# Mutating a nanobody against a YgiT-type zinc finger

The target was a YgiT-type zinc finger protein.

Target sequence: MGRGFVEEEIMRCLICKRGSTEPGTTTVTLERDGLIMVIKGVPAQVCENCAEAYVDEKVASELLTSAEAAAKSGAKVEIREYVTA

Starting nanobody, numbered sequentially rather than by an antibody scheme: QVQLVESGGGLVQAGGSLRLSCAASGFTRLNSLTAWFRRAPGKEREFVAAIRLLSGRTYYTDSVKGRFTISRDHAKNTVSLQMNSLRPEDTAVYYCARSLGGYNYDLEEEYVYWGQGTRVTVSA

A model of the two together, with the target as the first chain:
Amino acid sequence: MGRGFVEEEIMRCLICKRGSTEPGTTTVTLERDGLIMVIKGVPAQVCENCAEAYVDEKVASELLTSAEAAAKSGAKVEIREYVTA
Amino acid sequence: QVQLVESGGGLVQAGGSLRLSCAASGFTRLNSLTAWFRRAPGKEREFVAAIRLLSGRTYYTDSVKGRFTISRDHAKNTVSLQMNSLRPEDTAVYYCARSLGGYNYDLEEEYVYWGQGTRVTVSA
Repeated sequence: MGRGFVEEEIMRCLICKRGSTEPGTTTVTLERDGLIMVIKGVPAQVCENCAEAYVDEKVASELLTSAEAAAKSGAKVEIREYVTA
Repeated sequence: QVQLVESGGGLVQAGGSLRLSCAASGFTRLNSLTAWFRRAPGKEREFVAAIRLLSGRTYYTDSVKGRFTISRDHAKNTVSLQMNSLRPEDTAVYYCARSLGGYNYDLEEEYVYWGQGTRVTVSA
């Protein structure tokens, strides 16, 4: 049974190079075509030492797809919670 | 922890077009850049184009401005390089790369993850 090595996304932080990441959340702010969108509670691996956040590429894709759709709908400012399962 | 896979290279005549794709997976910093670099035979690898993940801001080397377009397909999680009006001088191996989010978008040293490269040959 592997605890945290092959079954979890624990990684050495690439920024501070001292801490390891652990599951947590981060707030993302992004802009698209006049839209400013703030998404709270985004799942991330967060460095225990420097708080740097790393987001799975699939999650990043979801955020960007959502922002683009909102911008096309004419939204200018949105604040959302990340939708979990 | 990012993995990058390039595709779309090939042989094309001058004036033609190709579209390169770079698929990414793994965990990334949201302030990262995805870039294309190229290495022509006998030359050093040089910057071609980059796009910032979150903002979508794009950057190009002067010799490709107006001919190449970098873009991201959010649904497919791919970054593409549309190359139009190709010239024999564009012949190179093209590499996809991902940064940790530095400001120096055109410096090779800013990029931590690299793909295997895809070959583009433009015949006269």

All structures and changes in binding described here were predicted by computation, and none was measured.

Round 1. L53W, in the nanobody's CDR2, was predicted to diminish binding. Leu53 had rested against Leu64 on a target helix, and with tryptophan there the nanobody could not be placed on the target with confidence. The rigid double ring may have been hard to accommodate. The starting design remained the parent, the sequence in which the next mutation was made.

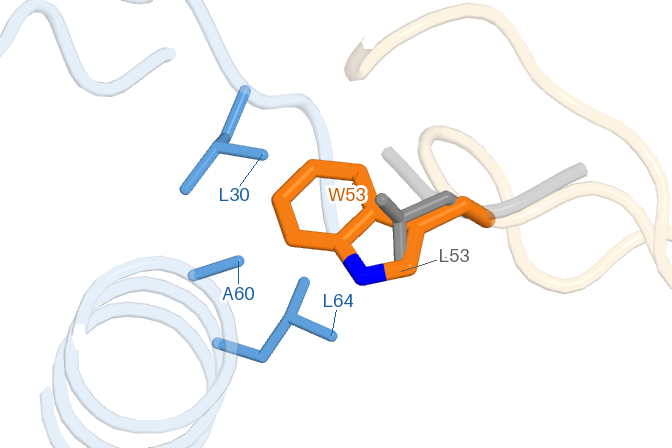
L53W beside target Leu30, Ala60 and Leu64, with the old side chain in gray, the new one in orange and target residues in blue. Each close-up shows one of several predicted models, with close polar atoms joined by dashes; the description keeps to bonds found in a majority of the models.

Round 2. G26K, in CDR1, made the design less likely to bind, by the model. Gly26 had formed a hydrogen bond from its backbone to that of target Glu57. Although a lysine might seem a natural partner for glutamate, no reliable binding arrangement emerged, so the cause was unclear. The mutation was dropped.

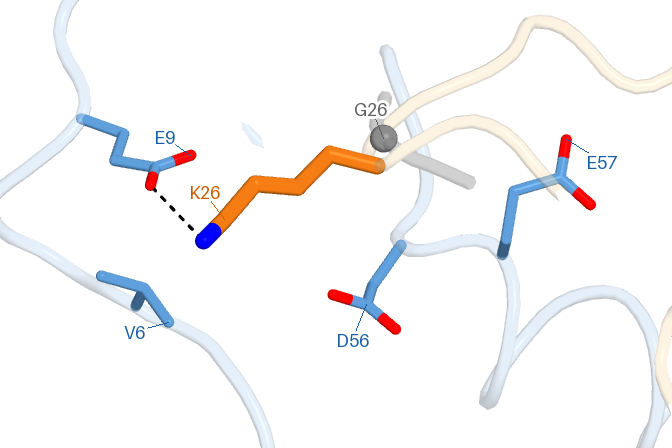
G26K with target Val6, Glu9, Asp56 and Glu57.

Round 3. L100V, in CDR3, left predicted binding about the same. Both leucine and the shorter valine lay against Leu14 in a target loop, suggesting that this hydrophobic contact did not need leucine's full reach. The parent kept Leu100.

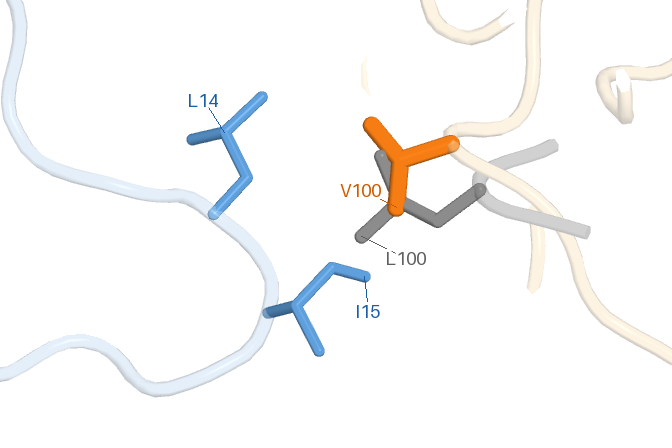
L100V next to target Leu14 and Ile15.

Round 4. For G26R, the predicted effect was negative. Like lysine, arginine gave no trustworthy complex, leaving the fate of the backbone bond to target Glu57 unknown. Long, positively charged side chains seemed ill suited to this spot, and Gly26 stayed.

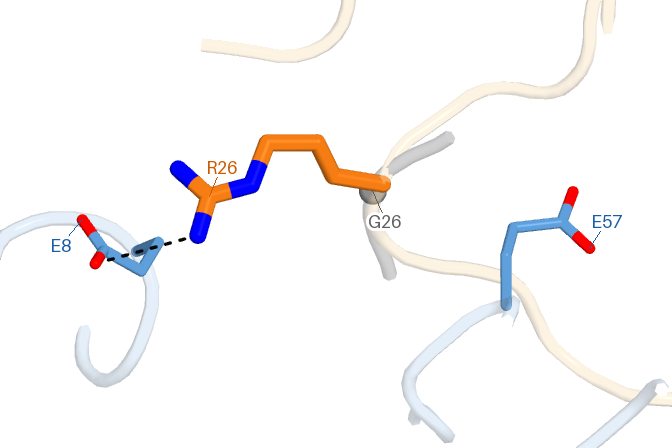
G26R with target Glu8 and Glu57.

Round 5. L30M, in CDR1, was expected to enhance affinity. Methionine touched the same hydrophobic patch as leucine had, made of target Val28, Val55 and Ala60, while the nanobody's Arg29 lost its close packing against target Glu52. The contacts alone did not explain the gain, though a flexible, unbranched chain may have fitted the patch more comfortably. This design became the parent.

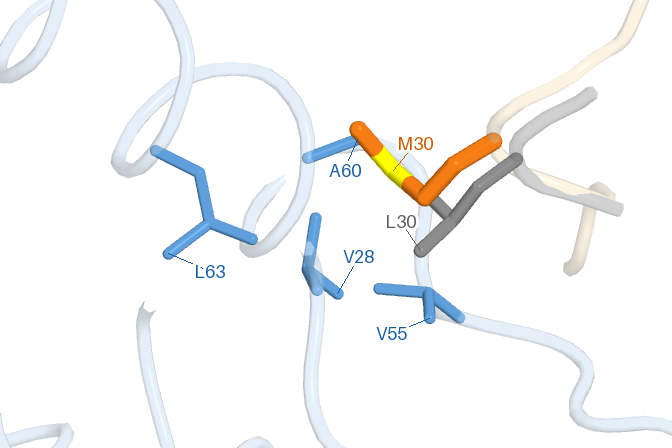
L30M among target Val28, Val55, Ala60 and Leu63.

Round 6. T28Y, also in CDR1, was expected to reduce affinity. Tyrosine preserved both of threonine's interactions, a main-chain hydrogen bond with target Val55 and a contact with target Glu57. Elsewhere, the nanobody's Gln1 came away from target Met11. The larger ring may have disturbed its surroundings, but the contacts gave little evidence, and Thr28 was retained.

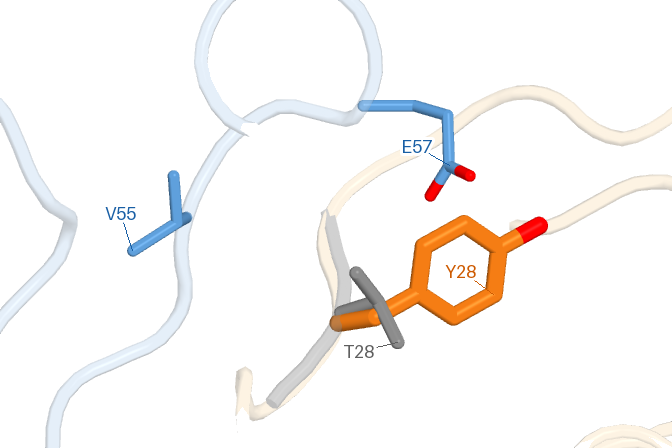
T28Y beside target Val55 and Glu57.

Round 7. S55D in CDR2 and Y113F in CDR3 were together predicted to boost binding. Ser55 had made a backbone hydrogen bond to target Arg32, whereas Asp55 only grazed target Glu31 and Arg32. Its neighbor Leu54, however, gained a main-chain hydrogen bond with Glu31 on that target strand. Phe113 lay against target Leu14, just as the tyrosine had. Neither mutation could be credited separately in this round, and both were carried forward.

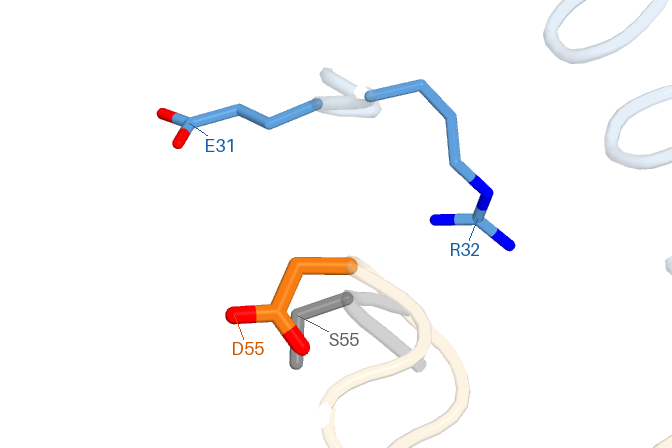
S55D with target Glu31 and Arg32.

Round 8. With F27L, in CDR1, the design was about as likely to bind as its parent, by the model. Phe27 had touched target Met11, Gln45, Tyr54, Val55 and Asp56. Leucine gave up Met11 and Val55, while the nanobody's Asn77 picked up a contact with target Glu57. The smaller hydrophobic residue seemed adequate but was not adopted.

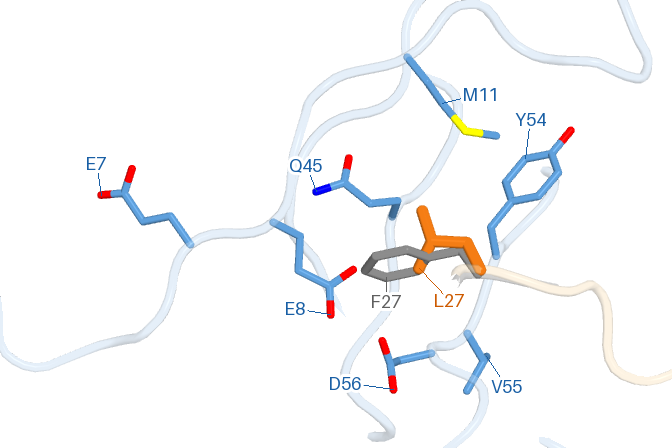
F27L among target Met11, Gln45, Tyr54, Val55 and Asp56.

Round 9. D55I was predicted to diminish binding sharply. Isoleucine only brushed target Arg32, so there was little direct contact before or after. However, the main-chain bond between nanobody Leu54 and target Glu31 disappeared, as did a salt bridge from framework Arg72 to target Glu57. A branched, hydrophobic residue may have changed how CDR2 met the target strand. The parent kept Asp55.

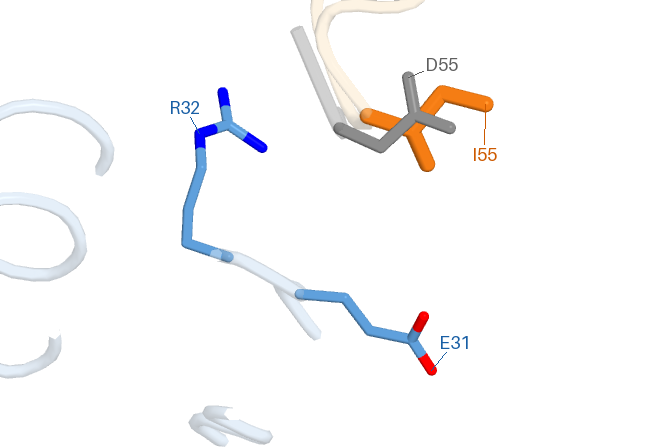
D55I near target Glu31 and Arg32.

Round 10. D55E in CDR2, combined with R98H in CDR3, had a strongly negative predicted effect. In the parent, Asp55 had lightly touched target Glu31 and Arg32, and Arg98 had formed a salt bridge with target Glu57. The double mutant yielded no dependable complex and was discarded. Histidine, shorter and mostly uncharged, probably could not maintain that bridge, but the longer acid at position 55 may also have contributed.

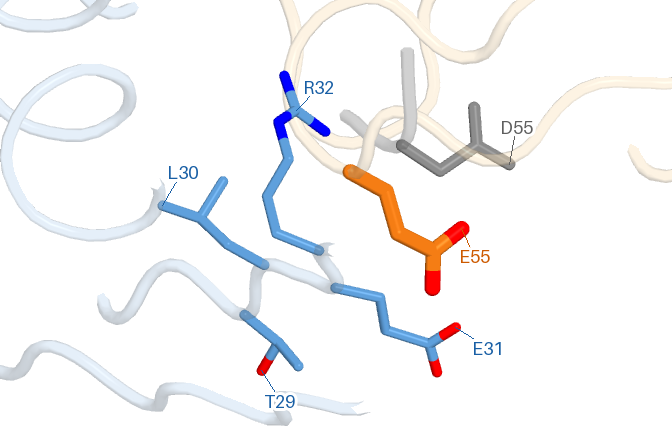
D55E alongside target Thr29, Leu30, Glu31 and Arg32.

Round 11. F27M made no appreciable difference to expected affinity. Methionine kept phenylalanine's contacts with target Gln45, Tyr54, Val55 and Asp56, losing only Met11. In the framework, Arg72 gained a hydrogen bond to target Ser61, and Asn77 met target Glu57. An aromatic ring again appeared dispensable here, but with nothing gained overall, Phe27 stayed.

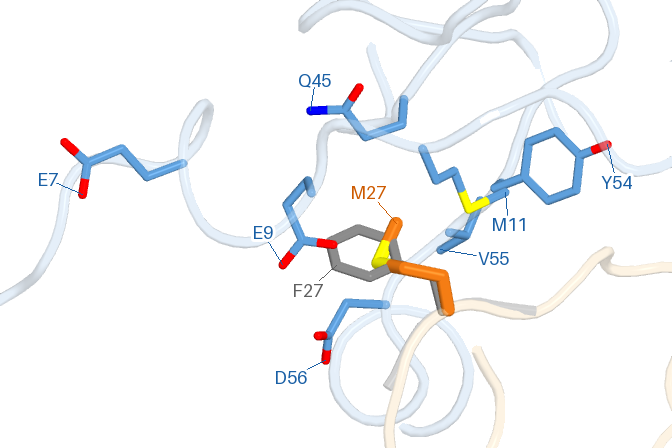
F27M with target Met11, Gln45, Tyr54, Val55 and Asp56.

Round 12. By the model, R98A left the nanobody less likely to bind. Alanine made no lasting contact where arginine had paired with target Glu57. The nanobody's Ala24 also lost touch with that glutamate as Asn77 gained it, and Asp55 came close to the like charge of target Glu31. The missing salt bridge was the simplest explanation, and Arg98 was kept.

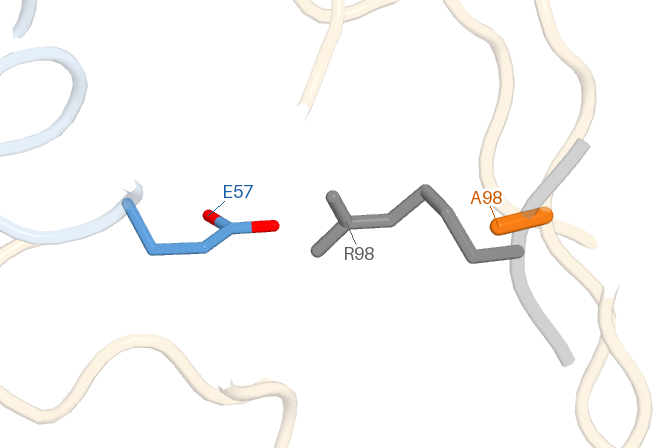
R98A with target Glu57.

Round 13. L54I, in CDR2, made the design more likely to bind, by the model. Isoleucine retained leucine's backbone hydrogen bonds with target Glu31 and Arg32 and added a hydrophobic contact with target Leu30. Branching nearer the backbone probably put the side chain within reach of that leucine, apparently outweighing a close approach between the negative charges of nanobody Asp55 and target Glu31. Ile54 joined the parent.

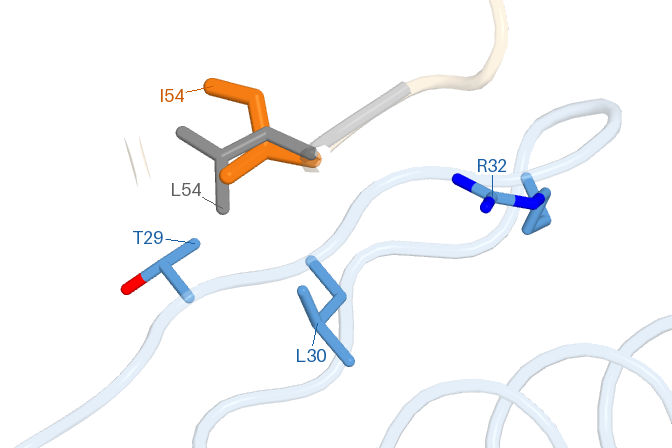
L54I beside target Thr29, Leu30 and Arg32.

Round 14. D55S, a return to the starting residue, was expected to reduce affinity. Aspartate had lain against target Glu31 despite their shared charge, and serine exchanged that contact for a backbone hydrogen bond to target Arg32. The exchange looked favorable, so the contacts did not explain the result. Because Phe113 was still present, this round showed that Asp55 had predicted value of its own, and it was retained.

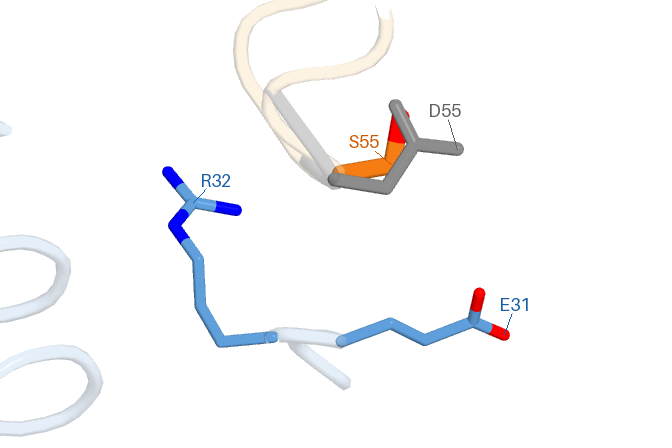
D55S next to target Glu31 and Arg32.

Round 15. The predicted effect of L53R, in CDR2, was positive. Arginine kept the backbone hydrogen bond to target Arg32 and traded leucine's contact with target Leu64 for a salt bridge with Glu57. Framework Arg72 gave up its own bridge to Glu57, instead forming a hydrogen bond with target Thr65 and a salt bridge with Glu68. Nanobody Asn77 met target Ser61 as His74 lost its bond there, and Asp55 no longer crowded the charge of target Glu31. The gain plausibly came from pairing more of the helix's acidic residues with arginines. This design became the parent.

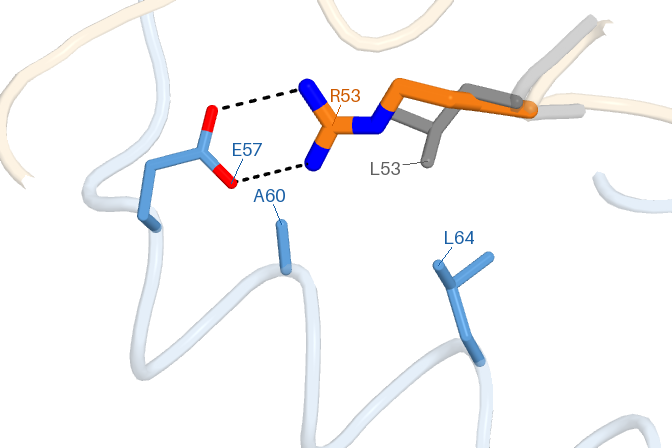
L53R with target Glu57, Ala60 and Leu64.

Round 16. G26Y was predicted to leave binding essentially unchanged. Tyrosine preserved glycine's main-chain bond with target Glu57, and the nanobody's Val2 gained a contact with the same residue. Position 26 could thus hold a large side chain, hinting that the earlier trouble with lysine and arginine involved charge or shape, although the parent had changed since then. The mutation was not kept.

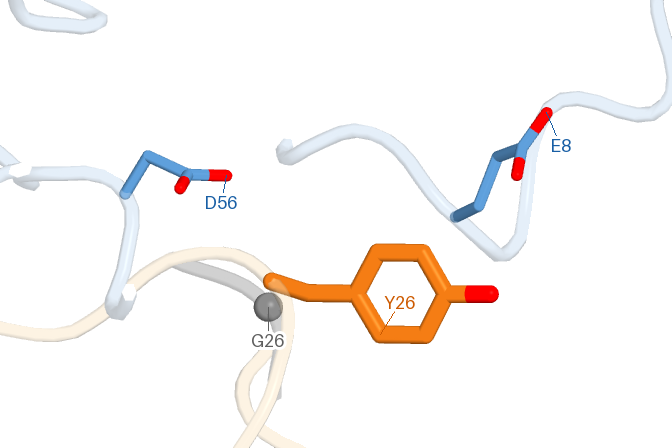
G26Y near target Glu8 and Asp56.

Round 17. R53H in CDR2, paired with R98T in CDR3, was expected to reduce affinity greatly. Both arginines had formed salt bridges with target Glu57, and neither replacement did. His53 kept the backbone bond to target Arg32 and leaned on target Leu64, which nanobody Met30 now reached too, while Thr98 found no stable partner. Leaving Glu57 without either positive charge was the likely cause, though the cost could not be divided between the mutations. Both were dropped.

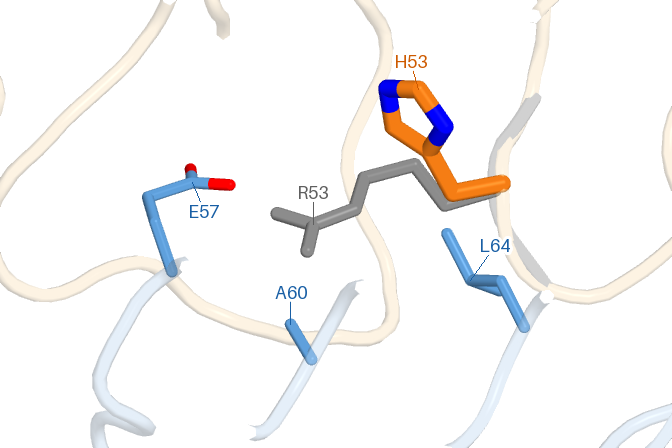
R53H beside target Glu57, Ala60 and Leu64.

Round 18. On its own, R98H was predicted to diminish binding. Histidine scarcely reached target Glu57, so the salt bridge from this position was lost. Framework Arg72 also let go of target Leu64, Thr65 and Glu68. New contacts from nanobody Arg53 to target Ala60 and from His74 to target Leu64 evidently did not compensate. Even with Arg53 present, Arg98 seemed to matter, and it stayed.

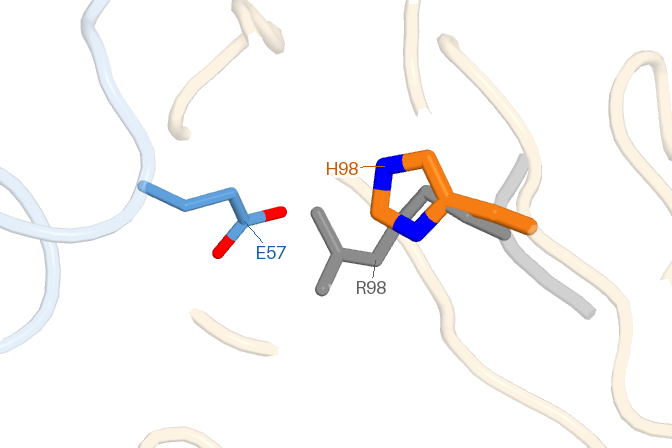
R98H with target Glu57.

Round 19. M30W, in CDR1, had a roughly neutral predicted effect. Tryptophan kept methionine's contacts with target Val28 and Ala60, spread onto target Leu30, Leu63 and Leu64, and hydrogen bonded to the backbone of target Thr29. It lost target Val55, however, and nanobody Ile54 no longer touched target Leu30. The ring may partly have taken over surface that the nanobody already covered. The parent kept Met30.

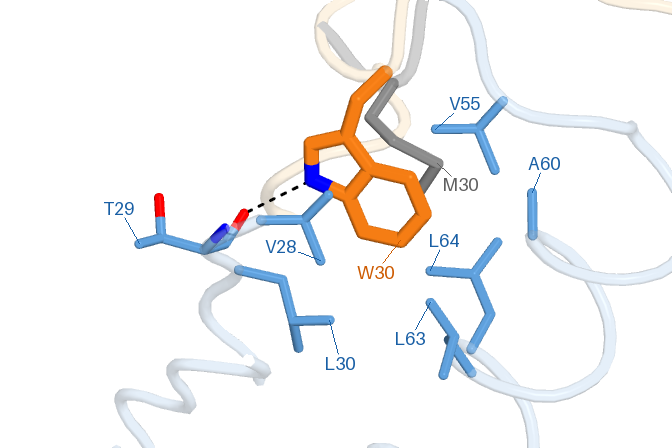
M30W among target Val28, Thr29, Leu30, Val55, Ala60, Leu63 and Leu64.

The best design overall was the one made in round 15, carrying L30M, L53R, L54I, S55D and Y113F. By the model, it was far more likely to bind than the starting nanobody, and its interface was predicted with confidence.

Final sequence: QVQLVESGGGLVQAGGSLRLSCAASGFTRMNSLTAWFRRAPGKEREFVAAIRRIDGRTYYTDSVKGRFTISRDHAKNTVSLQMNSLRPEDTAVYYCARSLGGYNYDLEEEYVFWGQGTRVTVSA

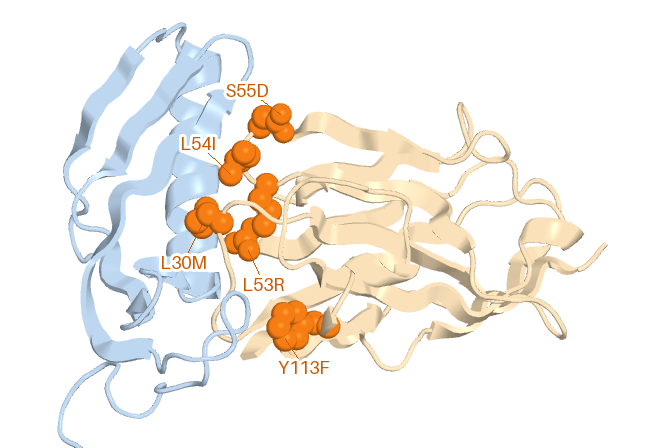
The whole final complex, with the target in pale blue, the nanobody in pale orange and the side chains that differ from the start as orange spheres.

Taken together, the predictions favored a binder that met target Glu57 with long, positively charged side chains. Arginines at nanobody positions 53 and 98 did this, while framework Arg72 engaged target Thr65 and Glu68 farther along the helix. Every design that replaced Arg98 had weaker predicted binding. Placement mattered as well as charge, since lysine and arginine were disfavored at position 26 even though its backbone bonded to that same glutamate.

The predictions also favored moderately sized hydrophobic side chains, supported by backbone hydrogen bonds from nanobody positions 26, 28, 53 and 54. Methionine at position 30 suited the patch of target Val28, Val55 and Ala60, and isoleucine at position 54 suited target Leu30. Position 27, against target Tyr54, accepted phenylalanine, leucine or methionine, and position 100, against target Leu14, accepted leucine or valine. Phe113 also touched that leucine, but its contribution was never isolated. At position 55, aspartate was preferred to serine and strongly preferred to isoleucine despite making little contact, perhaps through an effect on the shape of CDR2.

The changes to avoid, by the model, were removing the arginines that paired with target Glu57, putting positive charge at position 26 and giving up Asp55. Larger aromatic side chains offered no predicted advantage: tryptophan at 53 and tyrosine at 28 were disfavored, while tyrosine at 26 and tryptophan at 30 were merely tolerated.